Tuning a minibinder against a Vagococcus DUF960 family protein

The target was a DUF960 family protein from Vagococcus, and the sequence used may represent a single domain of it.

Target sequence: MFKNQDKRFITKGIDMRIPKEIQVVCWQLVDNLVKEKEVEVDYLQIFEFEKHQEEKLLITHRQEEPEYQKTYELKLEESIVNFDVSKLWLIDDGENQTMLLPTEY

Starting minibinder, 83 residues: QERYPVNNLLSEADLRRFLKALIENSLEAERNRGAEIFSIAFSADLLRNIVRQLSVGLPAGVVQEMFREIDEKDVEMKALAAQ

Folding the sequences together gives this model.
């Protein structure tokens, strides 16, 4: 899962609403999970975002099977953390890997 | 659903600011090991991969300068991890 980095795509909703910096962090966290093999990597990777005071962003990276969840705190410029999306998905369908909003599925 | 190939290009100025923020987050994570919520500690390899993905249109000299900055800060990060 998520091994062929040349087959990565985003939807219009992602392109319009998620800063490129955040998109890259999410891809890299999945790549790190694949590299470290802490768990078997599921076809659905879920990222949830929570904005806190002082330009802090909490990112929860999780998958359902096998269960995995890790929460990270990032302090980034307001322009990067000021986006209005709380959740995105990465899906590997066996051929392509796509970042999308749950509402785009 | 229409899909677009990933193409994450930043201006040099935006990429420099982002890299500095990621390095600072990583240094803070090393200073605060054991916290309940983790700051992300970005390894030097991960930082270089992020720079590669975001710098496709930038001159090679600019990218190499960023790699040197990552390498210099990696020394500091490793020193903190060893404490």

The site ran along a target helix from Lys20 to Lys35, with the strand residues Arg8 to Ile10 and Thr71 to Lys75 also taking part. All structures and binding outcomes described here were predicted by computation, and none was measured in an experiment.

In the starting design, the binder's Tyr4 and Val6 paired backbone to backbone with target Ile10 and Arg8, while its Arg3 formed a salt bridge with target Asp93. The binder's first helix reached target Glu21 and Leu76, the following loop lay along target Tyr72 to Leu74, and the second helix covered target Val24 and Gln28. Each mutant was compared with the reference, meaning the best design up to that point.

1. Changing binder leucine 9 to alanine, in the loop before the first helix, gave a better predicted binder. Leucine had only grazed target Lys20, whereas Ala9 hydrogen-bonded to it through the backbone. A backbone bond needs no particular side chain, so removing leucine may simply have let the loop settle. This mutant became the reference.

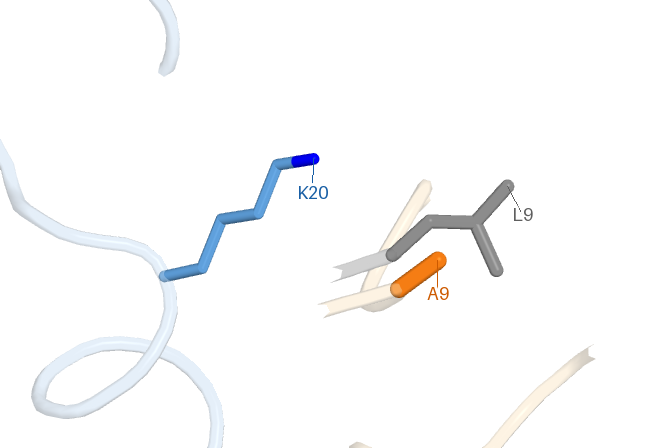
Binder leucine 9 to alanine beside target Lys20, with the old side chain gray, the new one orange and the target residue blue. The close-ups each come from a single predicted structure, whose polar contacts are dashed; some don't hold up in repeat predictions, and the text doesn't count them.

2. Mutating leucine 54 to tyrosine, in the binder's second helix, was expected to hurt. Leucine had rested against target Lys20 and Val24, but tyrosine kept only Val24. Although some contacts formed elsewhere, others vanished, including the salt bridge from binder Arg3 to target Asp93. The larger ring may have nudged the binder out of position.

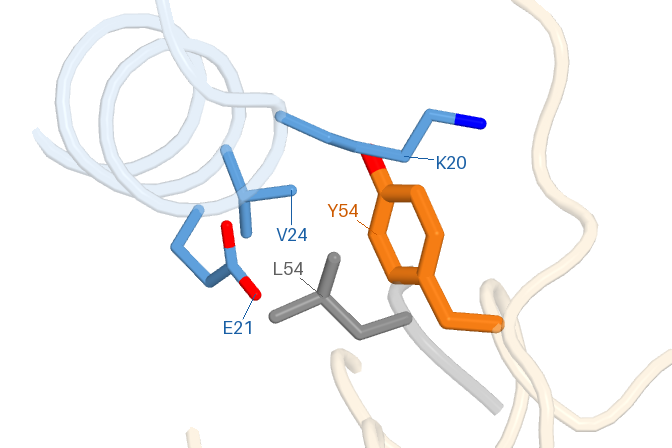
Binder leucine 54 to tyrosine, with target Lys20, Glu21 and Val24.

3. With leucine 46 changed to aspartate, also in the second helix, the binder ranked better. Leucine had merely leaned on target Gln28. Aspartate kept that contact, hydrogen-bonded to target Gln28 and Asn32, and formed a salt bridge with target Lys35, suggesting that a carboxylate suited this polar stretch of helix. Nearby, binder Ile40 gained contact with target Leu29 and a backbone bond to Glu73, while binder Asn25 and Phe42 left target Leu74. The mutation was carried forward alongside Ala9.

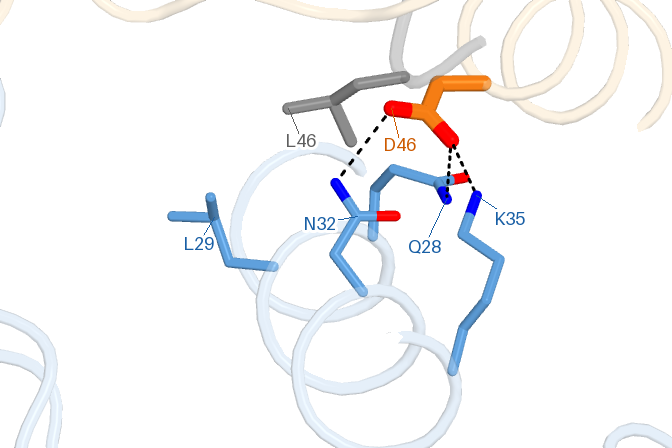
Binder leucine 46 to aspartate, with target Gln28, Leu29, Asn32 and Lys35.

4. Switching isoleucine 40 to leucine, in the loop between the binder's first and second helices, left the ranking essentially unchanged. Leucine lost touch with target Leu29 but preserved the contacts with Tyr72 and Leu74 and the backbone bond to Glu73. The isomers appeared interchangeable, and the reference kept isoleucine.

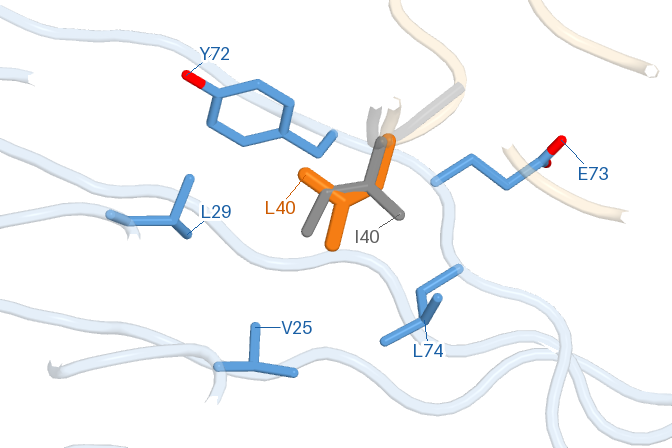
Binder isoleucine 40 to leucine among target Leu29, Tyr72, Glu73 and Leu74.

5. In the binder's first helix, aspartate 14 to arginine was expected neither to help nor to hurt. Aspartate had made no lasting contact, whereas arginine formed a salt bridge with target Glu21. Surface charge pairs often gain little over their interactions with water, which may explain the tie. The mutation was not kept.

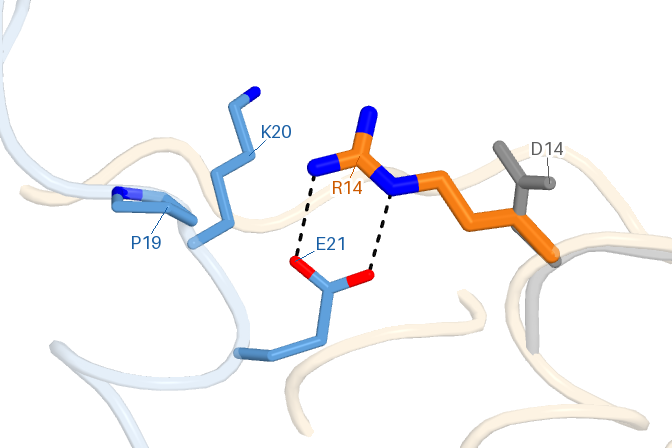
Binder aspartate 14 to arginine near target Pro19, Lys20 and Glu21.

6. The binder loop mutation asparagine 8 to tyrosine ranked level with the reference. Asparagine had touched target Val24 alone. Tyrosine spread across target Lys20, Gln23, Val24 and Trp27, with hydrogen bonds to Gln23 and Trp27. These richer contacts did not account for the flat result, and Asn8 stayed in the binder.

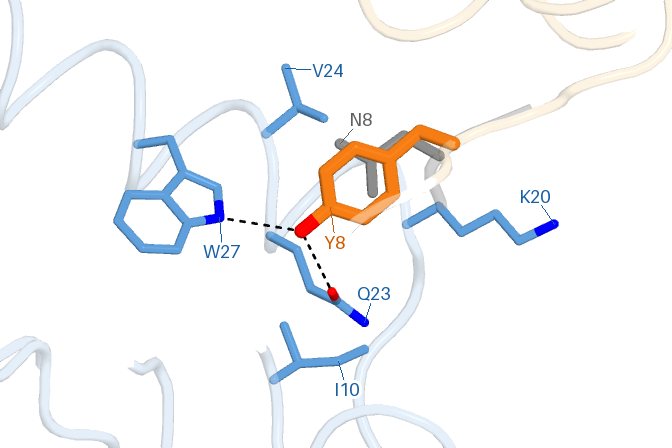
Binder asparagine 8 to tyrosine, with target Lys20, Gln23, Val24 and Trp27.

7. Changing phenylalanine 18 to asparagine, in the first helix, produced a poorer predicted binder. The ring had spanned target Glu21 and Leu76. Asparagine stayed against Glu21 and hydrogen-bonded to it, but no longer reached Leu76. The new polar bond apparently could not replace the lost hydrophobic contact.

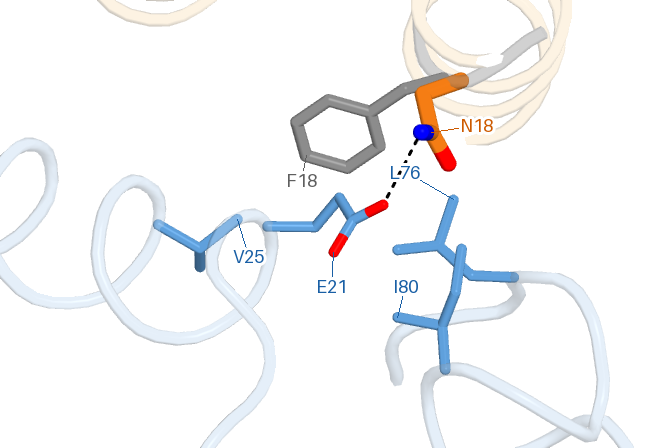
Binder phenylalanine 18 to asparagine, with target Glu21, Val25, Leu76 and Ile80.

8. Lengthening binder asparagine 7 to glutamine made no appreciable difference in silico. Both amides only brushed target Lys20 from this loop position, so the extra methylene seemed to have nothing to engage. The reference was unchanged.

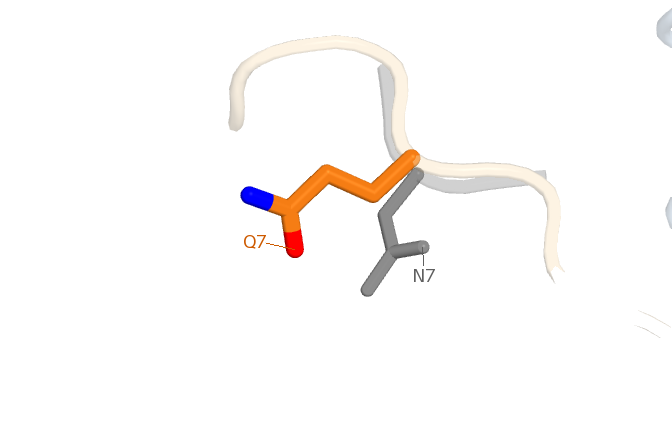
Binder asparagine 7 to glutamine, with no target residue near enough to be drawn.

9. The binder mutant carrying isoleucine 40 to glutamate performed on a par with the reference in silico. Glutamate left the hydrophobic target residues Leu29 and Leu74 to lie against Lys70 and Tyr72, and its backbone bond moved from target Glu73 to Thr71. Binder Phe38 also lost its backbone bond to target Glu73. The loop seemed to accommodate the charge by shifting along the strand, and isoleucine was retained.

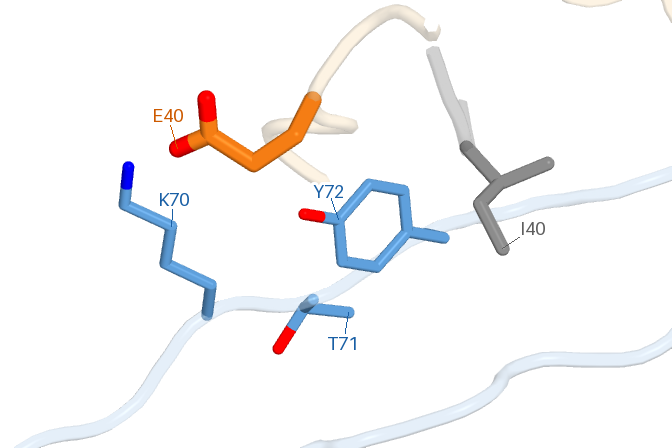
Binder isoleucine 40 to glutamate near target Lys70, Thr71 and Tyr72, with the old binder overlaid on the new pose.

10. Mutating serine 43 to aspartate, in the loop before the binder's second helix, had a neutral predicted effect. Serine had no consistent partner, and aspartate came only to the fringe of target Lys35. The opposite charges were probably too loosely associated to matter, and the mutation was set aside.

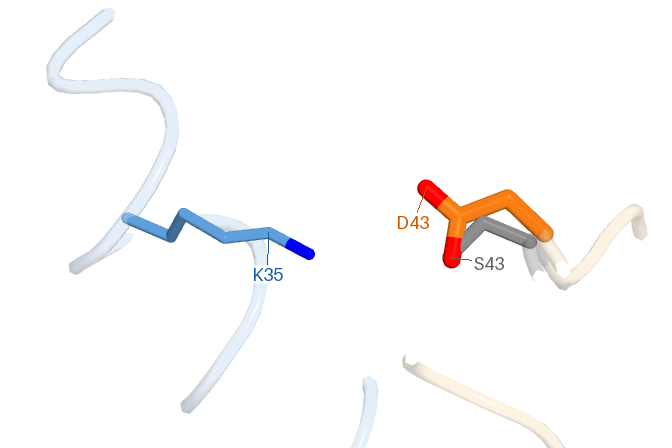
Binder serine 43 to aspartate beside target Lys35.

11. Asparagine 49 to histidine, in the binder's second helix, tied with the reference in the ranking. A glancing contact with target Gln28 gave way to hydrogen bonds with target Gln5 and Gln28. These may only have replaced bonds to water, and the reference kept asparagine.

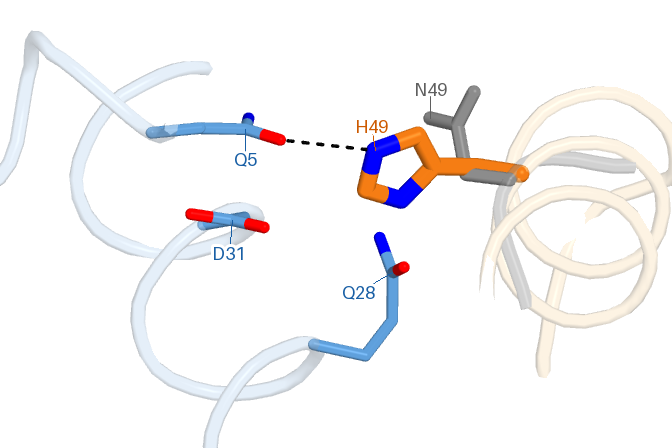
Binder asparagine 49 to histidine, with target Gln5, Gln28 and Asp31.

12. Predicted binding held steady when binder phenylalanine 38 was changed to isoleucine. Either residue joined this loop to target Glu73 through a hydrogen bond between backbones, which suggested that the aromatic ring contributed little. The mutation was not adopted.

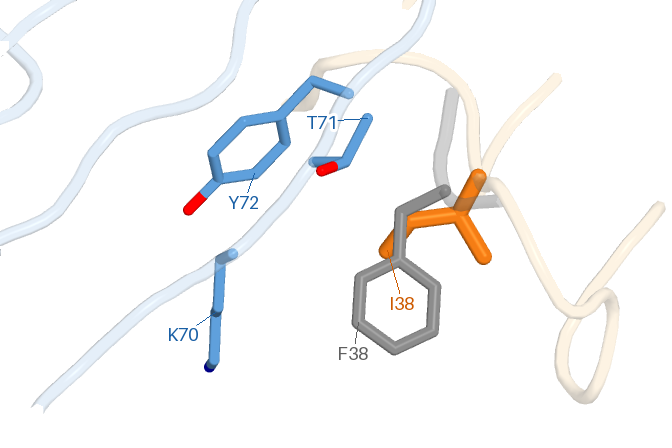
Binder phenylalanine 38 to isoleucine alongside target Lys70, Thr71 and Tyr72.

13. The mutant with leucine 10 changed to tyrosine, just ahead of the binder's first helix, underperformed in silico. Both side chains lay against target Lys20 and Glu21, and binder Phe18 even added a contact with target Val24. The contacts offered no clear explanation, though the rigid ring may have fitted less comfortably than leucine.

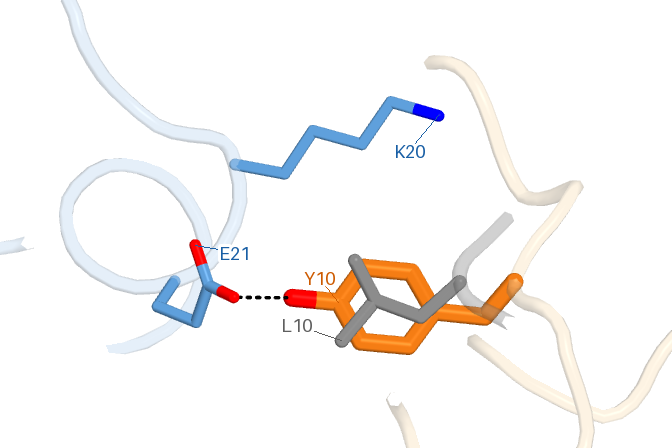
Binder leucine 10 to tyrosine beside target Lys20 and Glu21.

14. Enlarging binder alanine 9 to tryptophan did not shift the ranking. The loop's backbone bond to target Lys20 survived and the indole found no partner of its own, while binder Ile37 lost contact with target Leu58. Small size was evidently not required at position 9, although alanine remained in the reference.

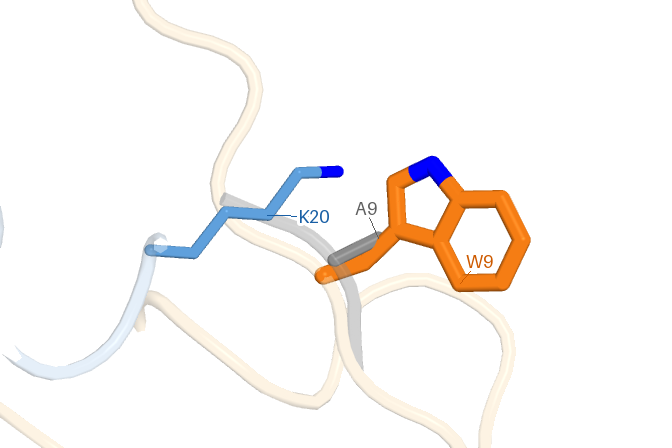
Binder alanine 9 to tryptophan next to target Lys20.

15. Phenylalanine 18 to valine, in the binder's first helix, ranked worse. Valine touched target Lys20, Glu21 and Val24 but missed Leu76. The preceding binder loop also loosened, with Asn8, Ala9 and Leu10 losing their respective interactions with target Val24, Lys20 and Glu21. A new salt bridge from binder Arg17 to target Glu21 did not compensate. Hydrophobic character without the ring's reach seemed insufficient.

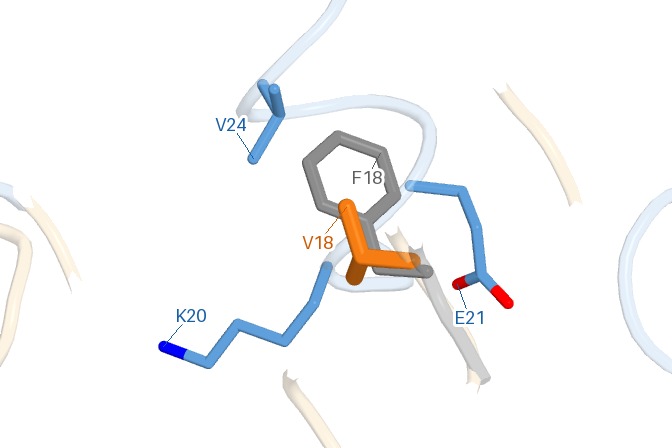
Binder phenylalanine 18 to valine near target Lys20, Glu21 and Val24, with the old binder overlaid on the new pose.

16. Changing alanine 9 to glutamine yielded a comparable predicted binder. The loop again kept its backbone bond to target Lys20, though binder Tyr4 no longer nestled against target Ile10. Small, aromatic and polar residues had now fared alike here, pointing to the backbone bond as the useful feature. Why leucine had lacked it remained unclear, and alanine was retained.

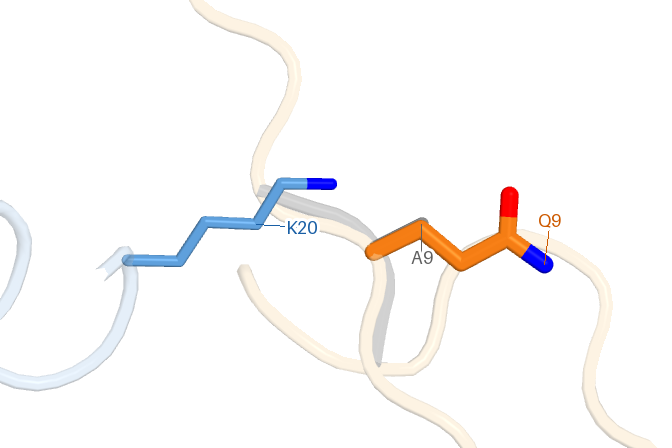
Binder alanine 9 to glutamine next to target Lys20.

17. With phenylalanine 38 changed to proline, the binder outperformed the reference in silico. The backbone bond to target Glu73 persisted, as proline can still accept a hydrogen bond through its carbonyl. Neighbouring binder Ile37 gained contact with target Tyr72, and binder Phe18 with target Val25. Since isoleucine at position 38 had been neutral, the benefit plausibly came from proline restraining the loop in a shape that matched the strand. This mutant became the reference, retaining Ala9 and Asp46.

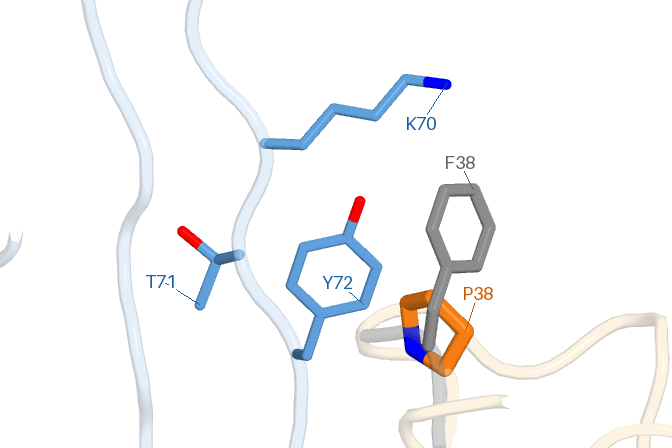
Binder phenylalanine 38 to proline alongside target Lys70, Thr71 and Tyr72.

18. Extending aspartate 46 to glutamate, in the binder's second helix, left predicted binding much as it was. Glutamate lay against target Gln28 and Asn32 and kept the hydrogen bond to Asn32, but lost the salt bridge to Lys35. Binder Asn49 took over hydrogen bonding to target Gln28. The salt bridge therefore looked dispensable when other polar contacts remained. Aspartate stayed in the reference.

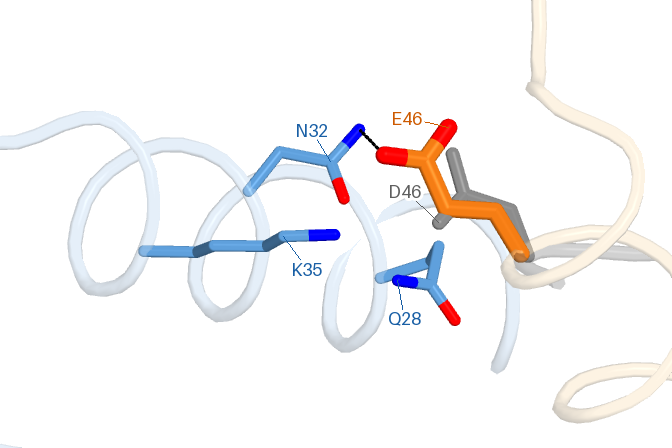
Binder aspartate 46 to glutamate, with target Gln28, Asn32 and Lys35.

19. Reducing binder phenylalanine 18 to glycine was expected to hurt. The ring had been seated against target Glu21, Val25 and Leu76, and glycine left only a faint contact with Leu76. Removing the side chain probably opened a gap at the interface, and glycine's flexibility may also have weakened the first helix.

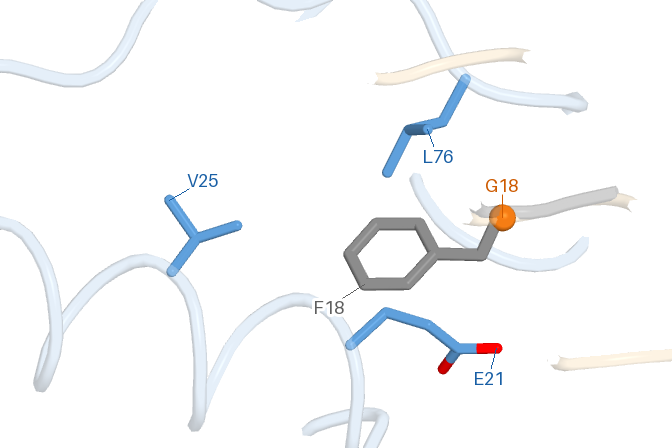
Binder phenylalanine 18 to glycine, with target Glu21, Val25 and Leu76.

The best design overall was mutant 17, which combined leucine 9 to alanine, leucine 46 to aspartate and phenylalanine 38 to proline. It ranked far better than the starting design, and its interface was predicted with confidence.

Final sequence: QERYPVNNALSEADLRRFLKALIENSLEAERNRGAEIPSIAFSADDLRNIVRQLSVGLPAGVVQEMFREIDEKDVEMKALAAQ

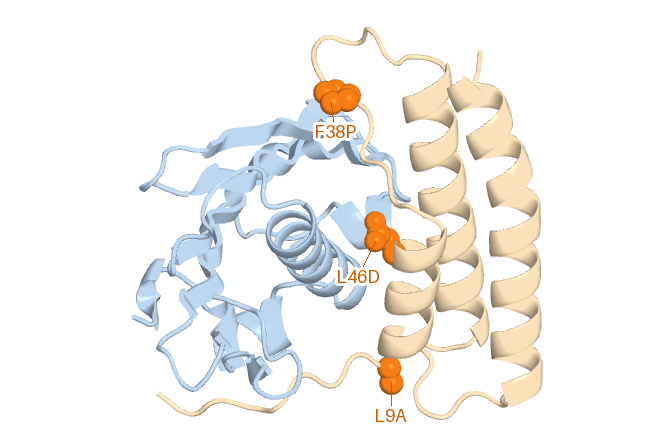
The whole final complex, with the target pale blue, the binder pale orange and the side chains that differ from the start as orange spheres.

Against this target, the predictions favored a large hydrophobic side chain at binder position 18, reaching target Leu76, since asparagine, valine and glycine all fell short of phenylalanine. They favored an acidic residue at binder position 46, facing target Gln28 and Asn32, and proline at position 38, beside the target strand. Binder position 9 accepted varied side chains that preserved the backbone bond to target Lys20, and position 40 tolerated leucine or glutamate while staying paired with the strand. Binder Arg3, Tyr4 and Val6 also carried part of the modelled interface, but were never varied.

The predictions argued against shrinking binder Phe18, returning to leucine at positions 9 or 46, or putting tyrosine in place of the leucines at positions 10 and 54. Extra hydrogen bonds or charge pairs from binder positions 8, 14 and 49 brought no predicted advantage. The favored binder kept its hydrophobic contacts well fitted, met the polar end of the target helix with a carboxylate, and held its loops against the target's strands through backbone hydrogen bonds.